# Mutating a minibinder against an EthD family reductase

The target, an EthD family reductase from Pseudomonadota: MADKTYWKILLLMKRKPGTTMAQFEDYYENHHVPLCRPYMQGIARYFRRYLTPQPHAESGTCEELPYDVISEMWFEDEATFQGTLGYITTTVMPDEVVQDELKFFHRPTMRIATVVERETDMSV

The starting design, a 77-residue minibinder: SNEAARKIVAEQVKKARESGDPEAFVRYIRKLGFFYAMFALNLMEDALEQGTAEEIFGEDAEKVQELYEKLKEAAKQ

Backbone model:
């Protein structure tokens, strides 16, 4: 199977205090994503991966995670990836985006990461 | 973290100087999307304001003011 290689940016985000996960997902998917869509030219894939805490046998109960969602931007083009990463790590987003984020994100908790992927061939 | 993006912008400035076609620069940068266009604008604006255009763009620095103004005007939509 031929797999496409992507450059990826991860946004780690926590919901605004007083917001349920259902309210958070609804606002993000139905209001925030559409607001941001015009800015996202050149992004090949865009995911929001909402997190549900699960117990770990050694760490104990299902405690609140530090983040509620991992949002992923995937790029097929290195130039677009580098420009996007350069902008979001050095520059405040447009005011309309920031004001909308304040409605449902806890912005001080937001984190940005890139990834190095290592794959194990499970077909053998 | 933004060094690779700086180099890419500098390469496009160089291509615009060599070709004499500033509109091609604007079209290429804008095709890459809002984030890239804003990064390029901020880079060029900072270079012009801080007097570092020659450090960043080398001999292509002479074109930075012109390309910045054209990209800035185009970004007003």
């Amino acid at each position: 199977m031929a797999d496409k290689t992507y450059w990826k940016i991860l946004l780690l985000m926590k919901r605004k205090p007083g917001t349920t996960m259902a309210q958070f997902e609804d606002y993000y998917e139905n209001h925030h994503v559409p607001l941001c869509r015009p800015y996202m030219q050149g992004i090949a894939r865009y995911f929001r991966r909402y997190l549900t805490p699960q117990p770990h046998a050694e760490s104990g109960t299902c405690e609140e995670l530090p983040y509620d969602v991992i949002s992923e931007m995937w790029f097929e083009d290195e130039a677009t990836f580098q420009g996007t990463l350069g902008y979001i790590t050095t520059t405040v987003m447009p005011d309309e985006v920031v004001q909308d984020e304040l409605k449902f994100f806890h912005r001080p908790t937001m984190r940005i990461a890139t990834v190095v992927e290592r794959e194990t061939d499970m077909s053998v | 973290s933004n060094e690779a993006a700086r180099k890419i912008v500098a390469e496009q400035v160089k291509k615009a100087r060599e070709s004499g076609d500033p509109e091609a620069f604007v079209r290429y940068i804008r095709k890459l999307g809002f984030f890239y266009a804003m990064f390029a604008l901020n880079l060029m604006e900072d270079a012009l304001e801080q007097g570092t255009a020659e450090e960043i763009f080398g001999e292509d620095a002479e074109k930075v003011q012109e390309l910045y103004e054209k990209l800035k005007e185009a970004a007003k939509q």

The site centred on a target helix running from E78 to T89, flanked by Y39 and the loop residues D77, T91, M93 and P94. The binder's first helix met target A79 and Q82. Its third helix laid F34, F35, Y36, M38 and F39 across the surface around target G83, G86 and Y87, while binder N42 hydrogen-bonded to target T91.

Every structure and binding outcome described here was computed, not measured. Each candidate was made from the baseline, the best design up to that point, and compared with it. All mutations are in the binder.

## A5K and Y28W

With A5K and Y28W, the binder was predicted to hold the target less firmly. A5 had rested against target Q82, and Y28, in the second helix, had grazed target A79. Both replacements were larger and may have crowded the interface, but no reliable complex emerged to show this.

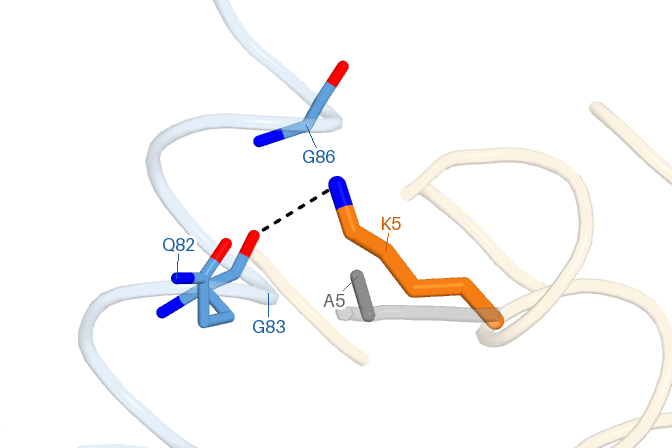
A5K beside target Q82, G83 and G86, with the old side chain gray, the new one orange and target residues blue. Only one of the repeated predictions is pictured each time, with dashes for its possible hydrogen bonds; the text follows the consensus of the predictions, so the two can differ.

## G33L and F39L

Swapping in G33L and F39L gave a weaker binder in the prediction. G33 lay in a loop at the fringe of target Q41, and F39 had covered target G86 and Y87. The mutations removed a flexible glycine and a flat ring, either of which could have mattered; the candidate's placement was too uncertain to say.

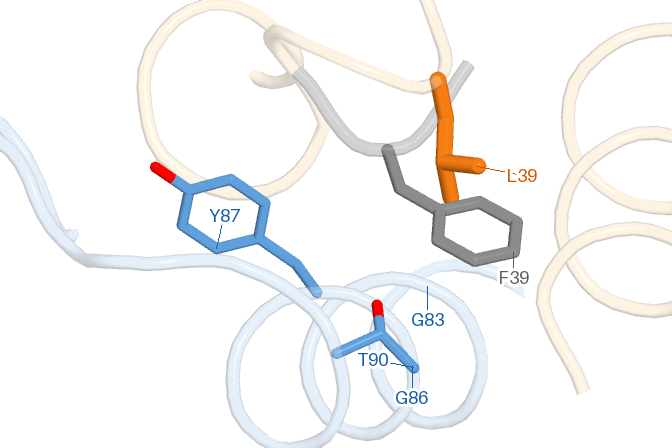
F39L with target G83, G86, Y87 and T90.

## S1T, F34W and M38W

With S1T, F34W and M38W introduced, the computed affinity fell. S1 had only brushed the target, whereas F34 had lain against target Y39, Y87 and P94, and M38 against Y87. Two tryptophans may have been too bulky around that tyrosine, though no dependable arrangement was found.

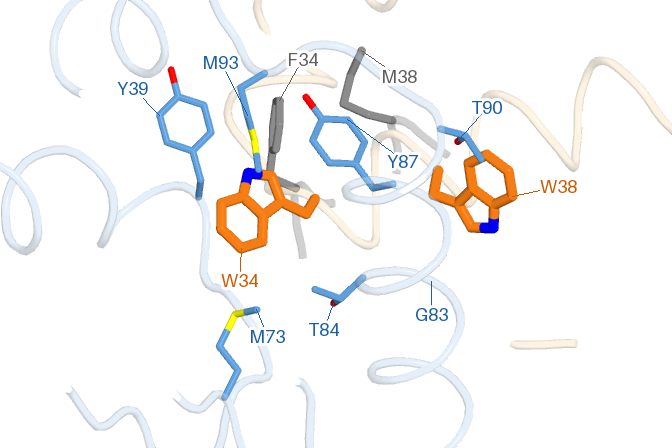
F34W and M38W among target residues including Y39, Y87 and M93.

## N2F, L32H and Y36F

With N2F, L32H and Y36F, the modelled binder held the target more firmly. N2, in the N-terminal loop, had scarcely reached the target; F2 settled against target T90. L32, in the second helix, had made only glancing contacts; H32 lay against target A79 and T80 and hydrogen-bonded to D77 and T80, polar partners that leucine's side chain could not satisfy. F36 kept the tyrosine's contact with target G83 but not with A79.

Binder S1 also gained a backbone hydrogen bond to target Q82, while the contacts of binder F34 with Y87 and of N42 with T91 lapsed. No single mutation could be credited, and all three entered the baseline.

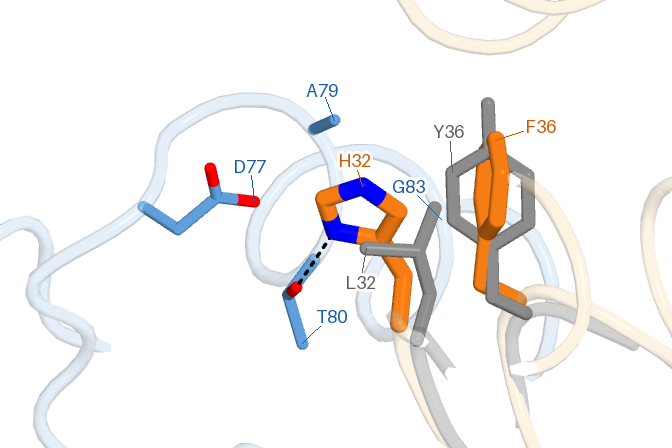
L32H and Y36F with target D77, A79, T80 and G83.

## I8A and Y28K

Swapping in I8A and Y28K produced a binder predicted to be stronger. I8 had pressed on target A79 and Q82, but A8 merely skimmed A79, and K28 made no lasting target contact. Meanwhile binder F2 came to lie on target Q82, L85 and G86, so less bulk may have let the N-terminus reseat. The hydrogen bonds from S1 to target Q82 and from H32 to target D77 were lost, as was A4's side-chain contact with Q82. Both mutations were carried forward.

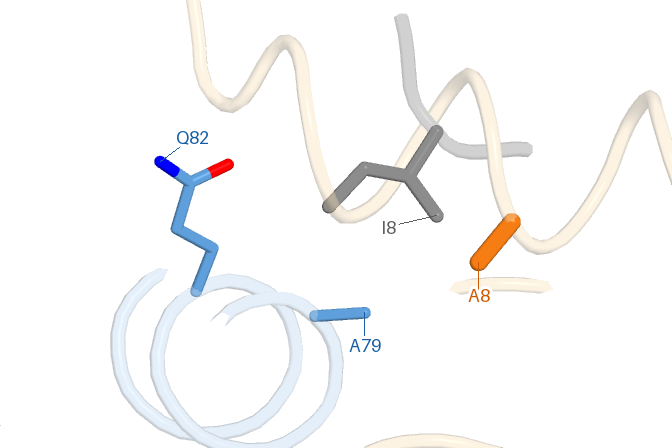
I8A beside target A79 and Q82.

## A4V

With A4V introduced, the predicted affinity rose. A4, early in the first helix, had touched target E78 and made a backbone hydrogen bond to Q82. Valine kept both interactions and added packing against target A79 and Q82, and binder F36 made contact with G83. The extra methyl groups probably filled space that alanine had left open. V4 joined the baseline.

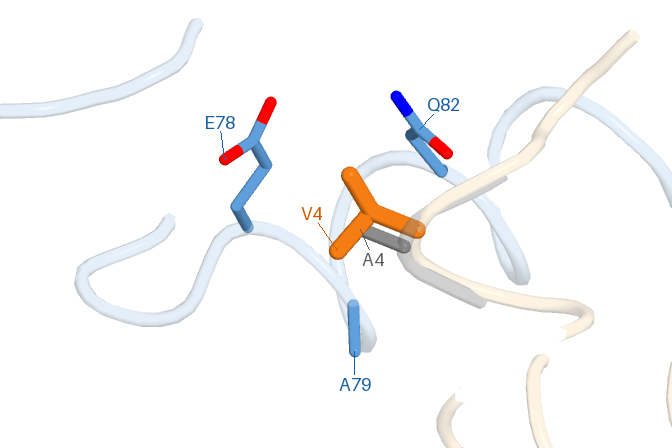
A4V with target E78, A79 and Q82.

## F2V

With F2V, the binder was predicted to hold the target far less firmly. The ring had spanned target Q82, L85 and G86, whereas valine hardly reached Q82. Binder E3 and V4 also lost their backbone hydrogen bonds to Q82, and V4 its packing there. Glycine leaves an open patch on a helix, and a ring lying over G86 apparently helped hold the neighbouring backbone in place.

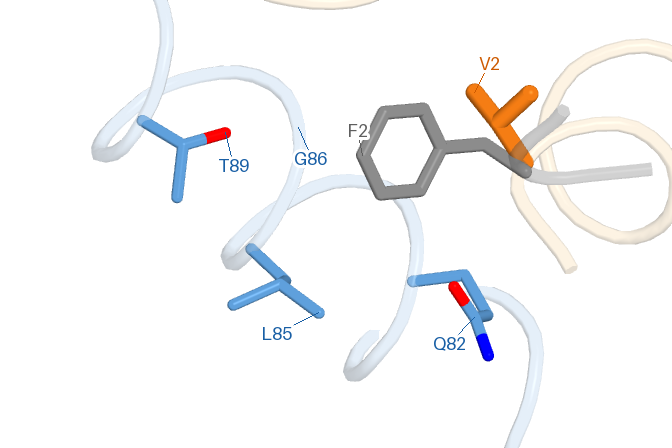
F2V with target Q82, L85, G86 and T89.

## F36W

Swapping in F36W left a much weaker binder in the model. Tryptophan lay on target A79 and G83, as phenylalanine had, and binder F35 picked up target I43. These contacts did not explain the drop, though the larger ring may have fitted poorly so close to the target helix.

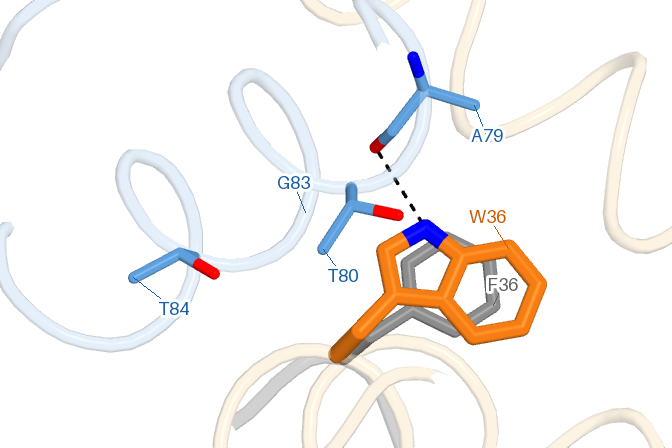
F36W with target A79, T80, G83 and T84.

## V4F and F34Y

With V4F and F34Y introduced, the expected affinity fell. F4 retained target E78 and Q82, including the backbone hydrogen bond, but lost valine's contact with A79. Y34 met target Y39, Y87 and P94 just as F34 had.

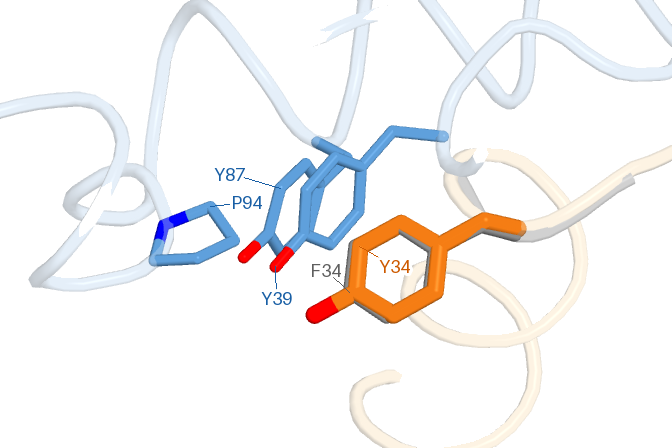
F34Y with target Y39, Y87 and P94.

## F34Y

With F34Y alone, the modelled binder held the target about as firmly, and the baseline kept F34. The ring's partners were again target Y39, Y87 and P94, so the added hydroxyl seemed tolerated without being useful. This pointed to V4F as the likely cause of the preceding loss, perhaps because compact valine fitted better beside target A79.

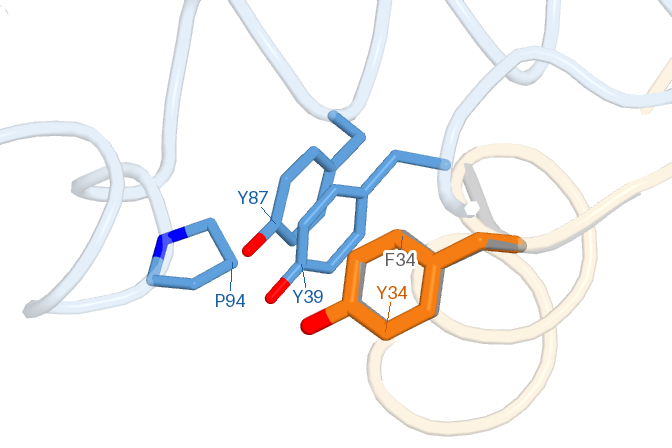
F34Y beside target Y39, Y87 and P94.

## F35W and F36E

Swapping in F35W and F36E made the binder far weaker by prediction. F35 had nestled among target Y39, T84, Y87, I88 and M93, and F36 had covered A79 and G83. Enlarging the first ring or placing a charge on that nonpolar patch could each have been costly, but the model gave no trustworthy complex.

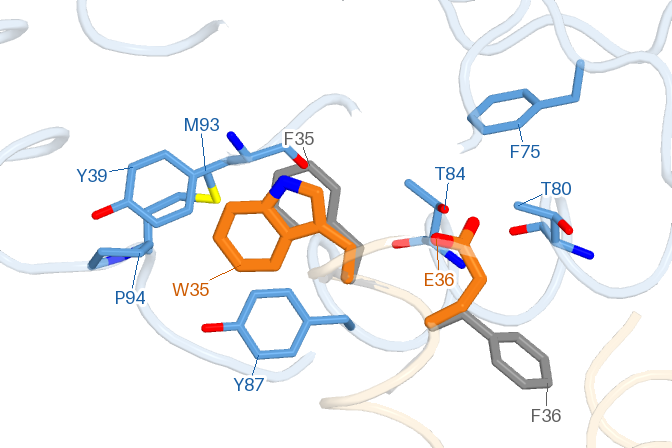
F35W and F36E, laid onto the earlier design's pose, with target residues including Y39, T80, T84, Y87 and M93.

## F2S and E3Y

With F2S and E3Y introduced, the computed affinity declined. Serine gave up the ring's hold on target L85 and G86 and only grazed Q82. Y3 kept the backbone hydrogen bond to Q82, which needs no particular side chain, and binder S1 added another. That bond may have softened the loss of the ring, since the decline was smaller than with F2V.

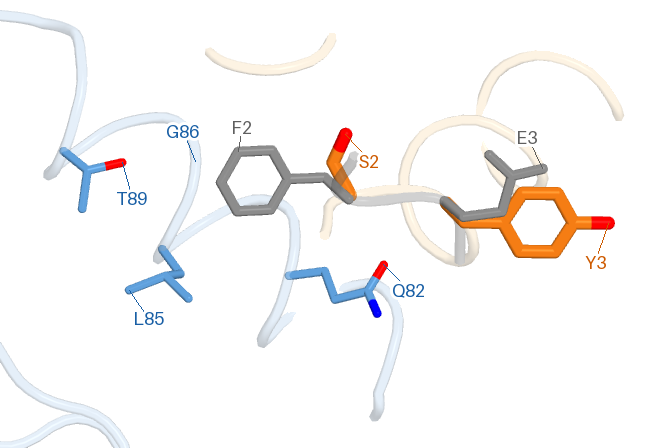
F2S and E3Y with target Q82, L85, G86 and T89.

## E3A, A5L and F34M

With E3A, A5L and F34M, the binder was expected to hold the target much less firmly. The backbones of E3 and A5 had bonded to target Q82, with A5's methyl group tucked against it, and F34 had met target Y39, Y87 and P94. Crowding at Q82 and loss of the ring were both plausible causes, left unresolved without a credible bound structure.

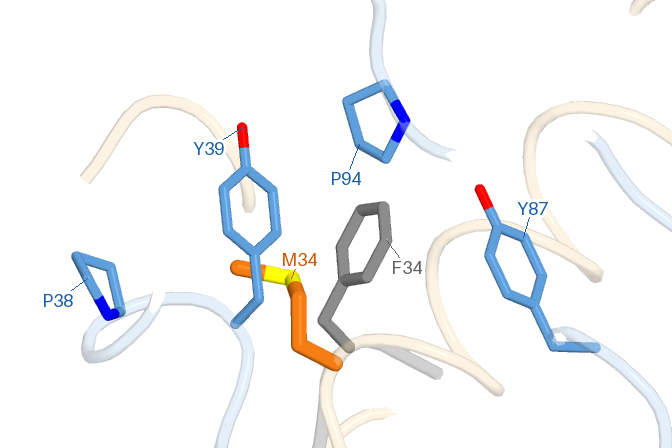
F34M with target P38, Y39, Y87 and P94.

## H32Q

Swapping in H32Q gave predicted binding much like that of the baseline, which kept H32. Glutamine preserved the hydrogen bond to target T80, although binder F36 slipped from G83. A polar group able to reach the threonine appeared to matter more than the histidine ring.

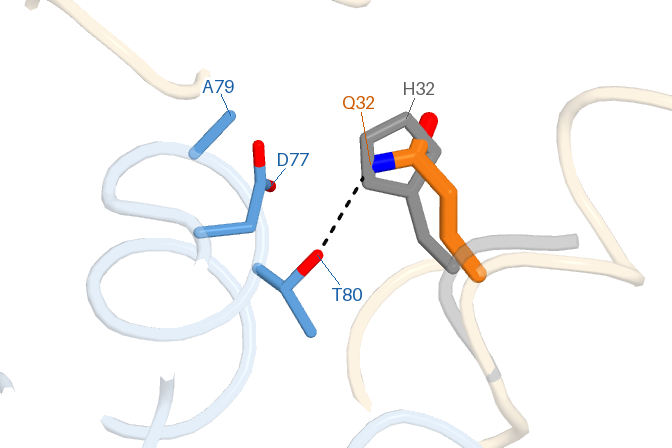
H32Q with target D77, A79 and T80.

## F2L and M38Q

With F2L and M38Q introduced, the modelled affinity fell steeply. Q38 still lay on target Y87, as methionine had. L2, however, lost target L85 and only brushed Q82 and G86. Binder E3, V4 and A5 all lost their backbone hydrogen bonds to Q82, while S1 gained one. The resemblance to F2V suggested that leucine could not replace the ring, though M38Q may have contributed.

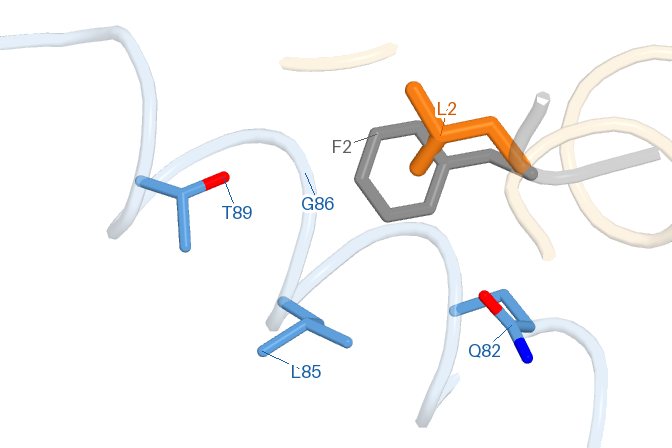
F2L with target Q82, L85, G86 and T89.

## A37T and K63V

With A37T and K63V, the binder was predicted to hold the target more firmly. Neither position 37, in the third helix, nor position 63, in the fifth, had a persistent target contact before or after. The contacts therefore left the gain unexplained; an effect on the binder's own fold was possible. Both mutations entered the baseline.

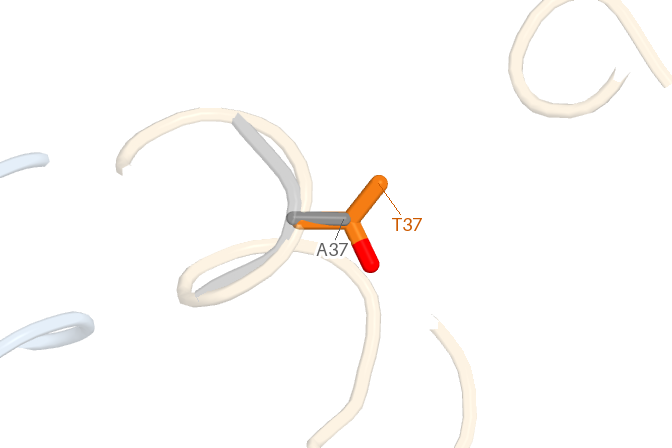
A37T, with no target residue close enough to be drawn.

## F2Y, F34H and M38K

Swapping in F2Y, F34H and M38K yielded a far weaker binder in the computation. F2 had covered target Q82, L85 and G86, while F34 and M38 had flanked target Y87. Each replacement added polarity to a packing contact, which may have made burial costly, but the candidate could not be placed with any certainty.

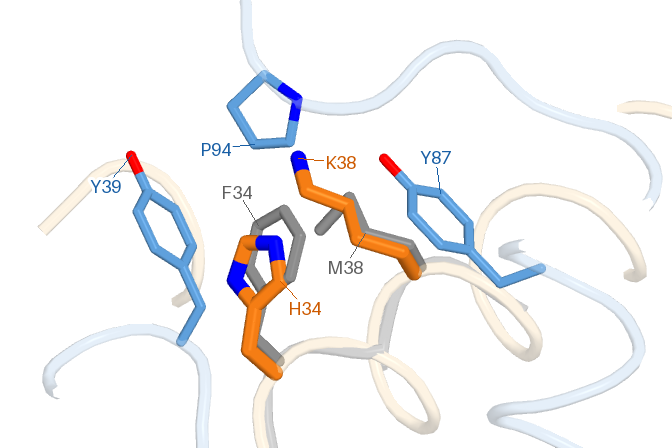
F34H and M38K with target Y39, Y87 and P94.

## A5M and H32L

With A5M and H32L introduced, the predicted affinity dropped sharply. Methionine added bulk where A5 had sat close against target Q82, and leucine removed the side chain that had hydrogen-bonded to target T80. No convincing complex formed, so their effects could not be separated.

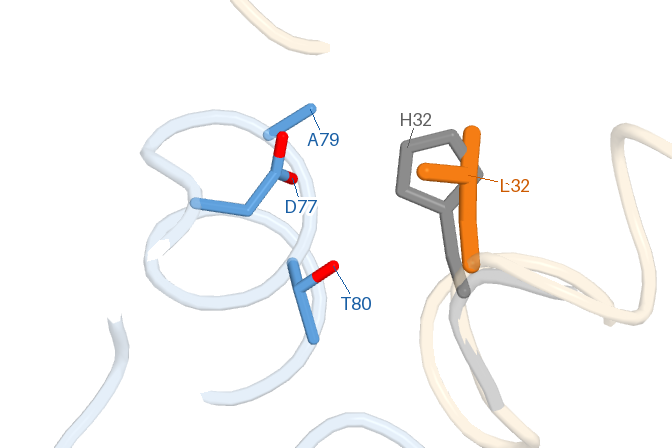
H32L with target D77, A79 and T80.

## F2L, A8M and F34V

With F2L, A8M and F34V, the modelled binder held the target far less firmly. L2 left target Q82, L85 and G86 for T90, and V34 kept Y39 but lost Y87 and P94. M8 reached target E78, A79 and Q82, where alanine had only skimmed A79, and may have displaced binder V4, which lost E78 and A79. Binder E3 also lost its backbone bond to Q82. New contacts from H32 to target D77, A79 and T80 evidently did not compensate.

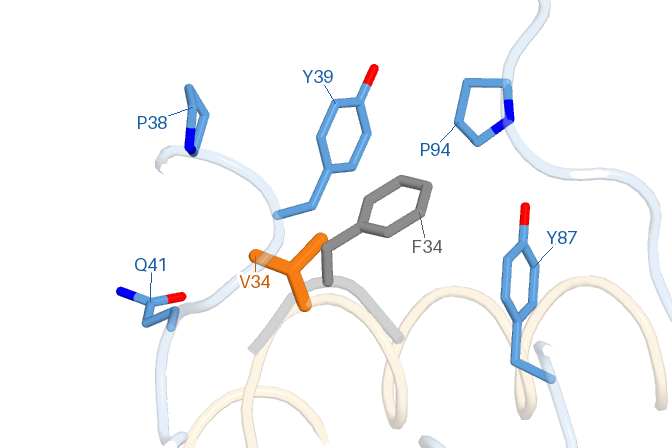
F34V with target P38, Y39, Q41, Y87 and P94.

## The final design

The best design carried N2F, A4V, I8A, Y28K, L32H, Y36F, A37T and K63V. It was predicted to bind far better than the starting design, with a confidently modelled interface.

Its sequence: SFEVARKAVAEQVKKARESGDPEAFVRKIRKHGFFFTMFALNLMEDALEQGTAEEIFGEDAEVVQELYEKLKEAAKQ

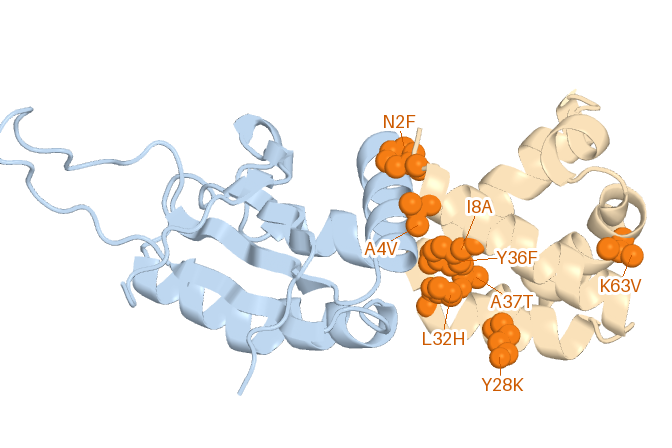
The whole final complex, with the target pale blue, the binder pale orange and side chains that differ from the start as orange spheres.

## What the target wanted from a binder

At the binder's N-terminus, the predictions favored phenylalanine at position 2, lying over target Q82, L85 and G86, and valine at 4, against target E78, A79 and Q82. The backbone of binder residues 3 to 5 hydrogen-bonded to Q82. Alanine was favored at 5 and 8, although larger residues there were only compared alongside other mutations. Position 32 suited a polar partner for target T80, either histidine or glutamine.

In the third helix, the predictions favored a nonpolar, largely aromatic face: phenylalanine or tyrosine at 34 against target Y39, Y87 and P94; F35 among target Y39, T84, Y87, I88 and M93; F36 over target A79 and G83; M38 on target Y87; and F39 over target G83 and G86. The evidence for 35, 38 and 39 came from their contacts and from combined mutations, so it was less direct.

The clearest changes to avoid were losing the ring at position 2 and enlarging the one at 36 to tryptophan, followed by phenylalanine at 4. Candidates that put charges on the nonpolar face also fared poorly, though each carried other mutations.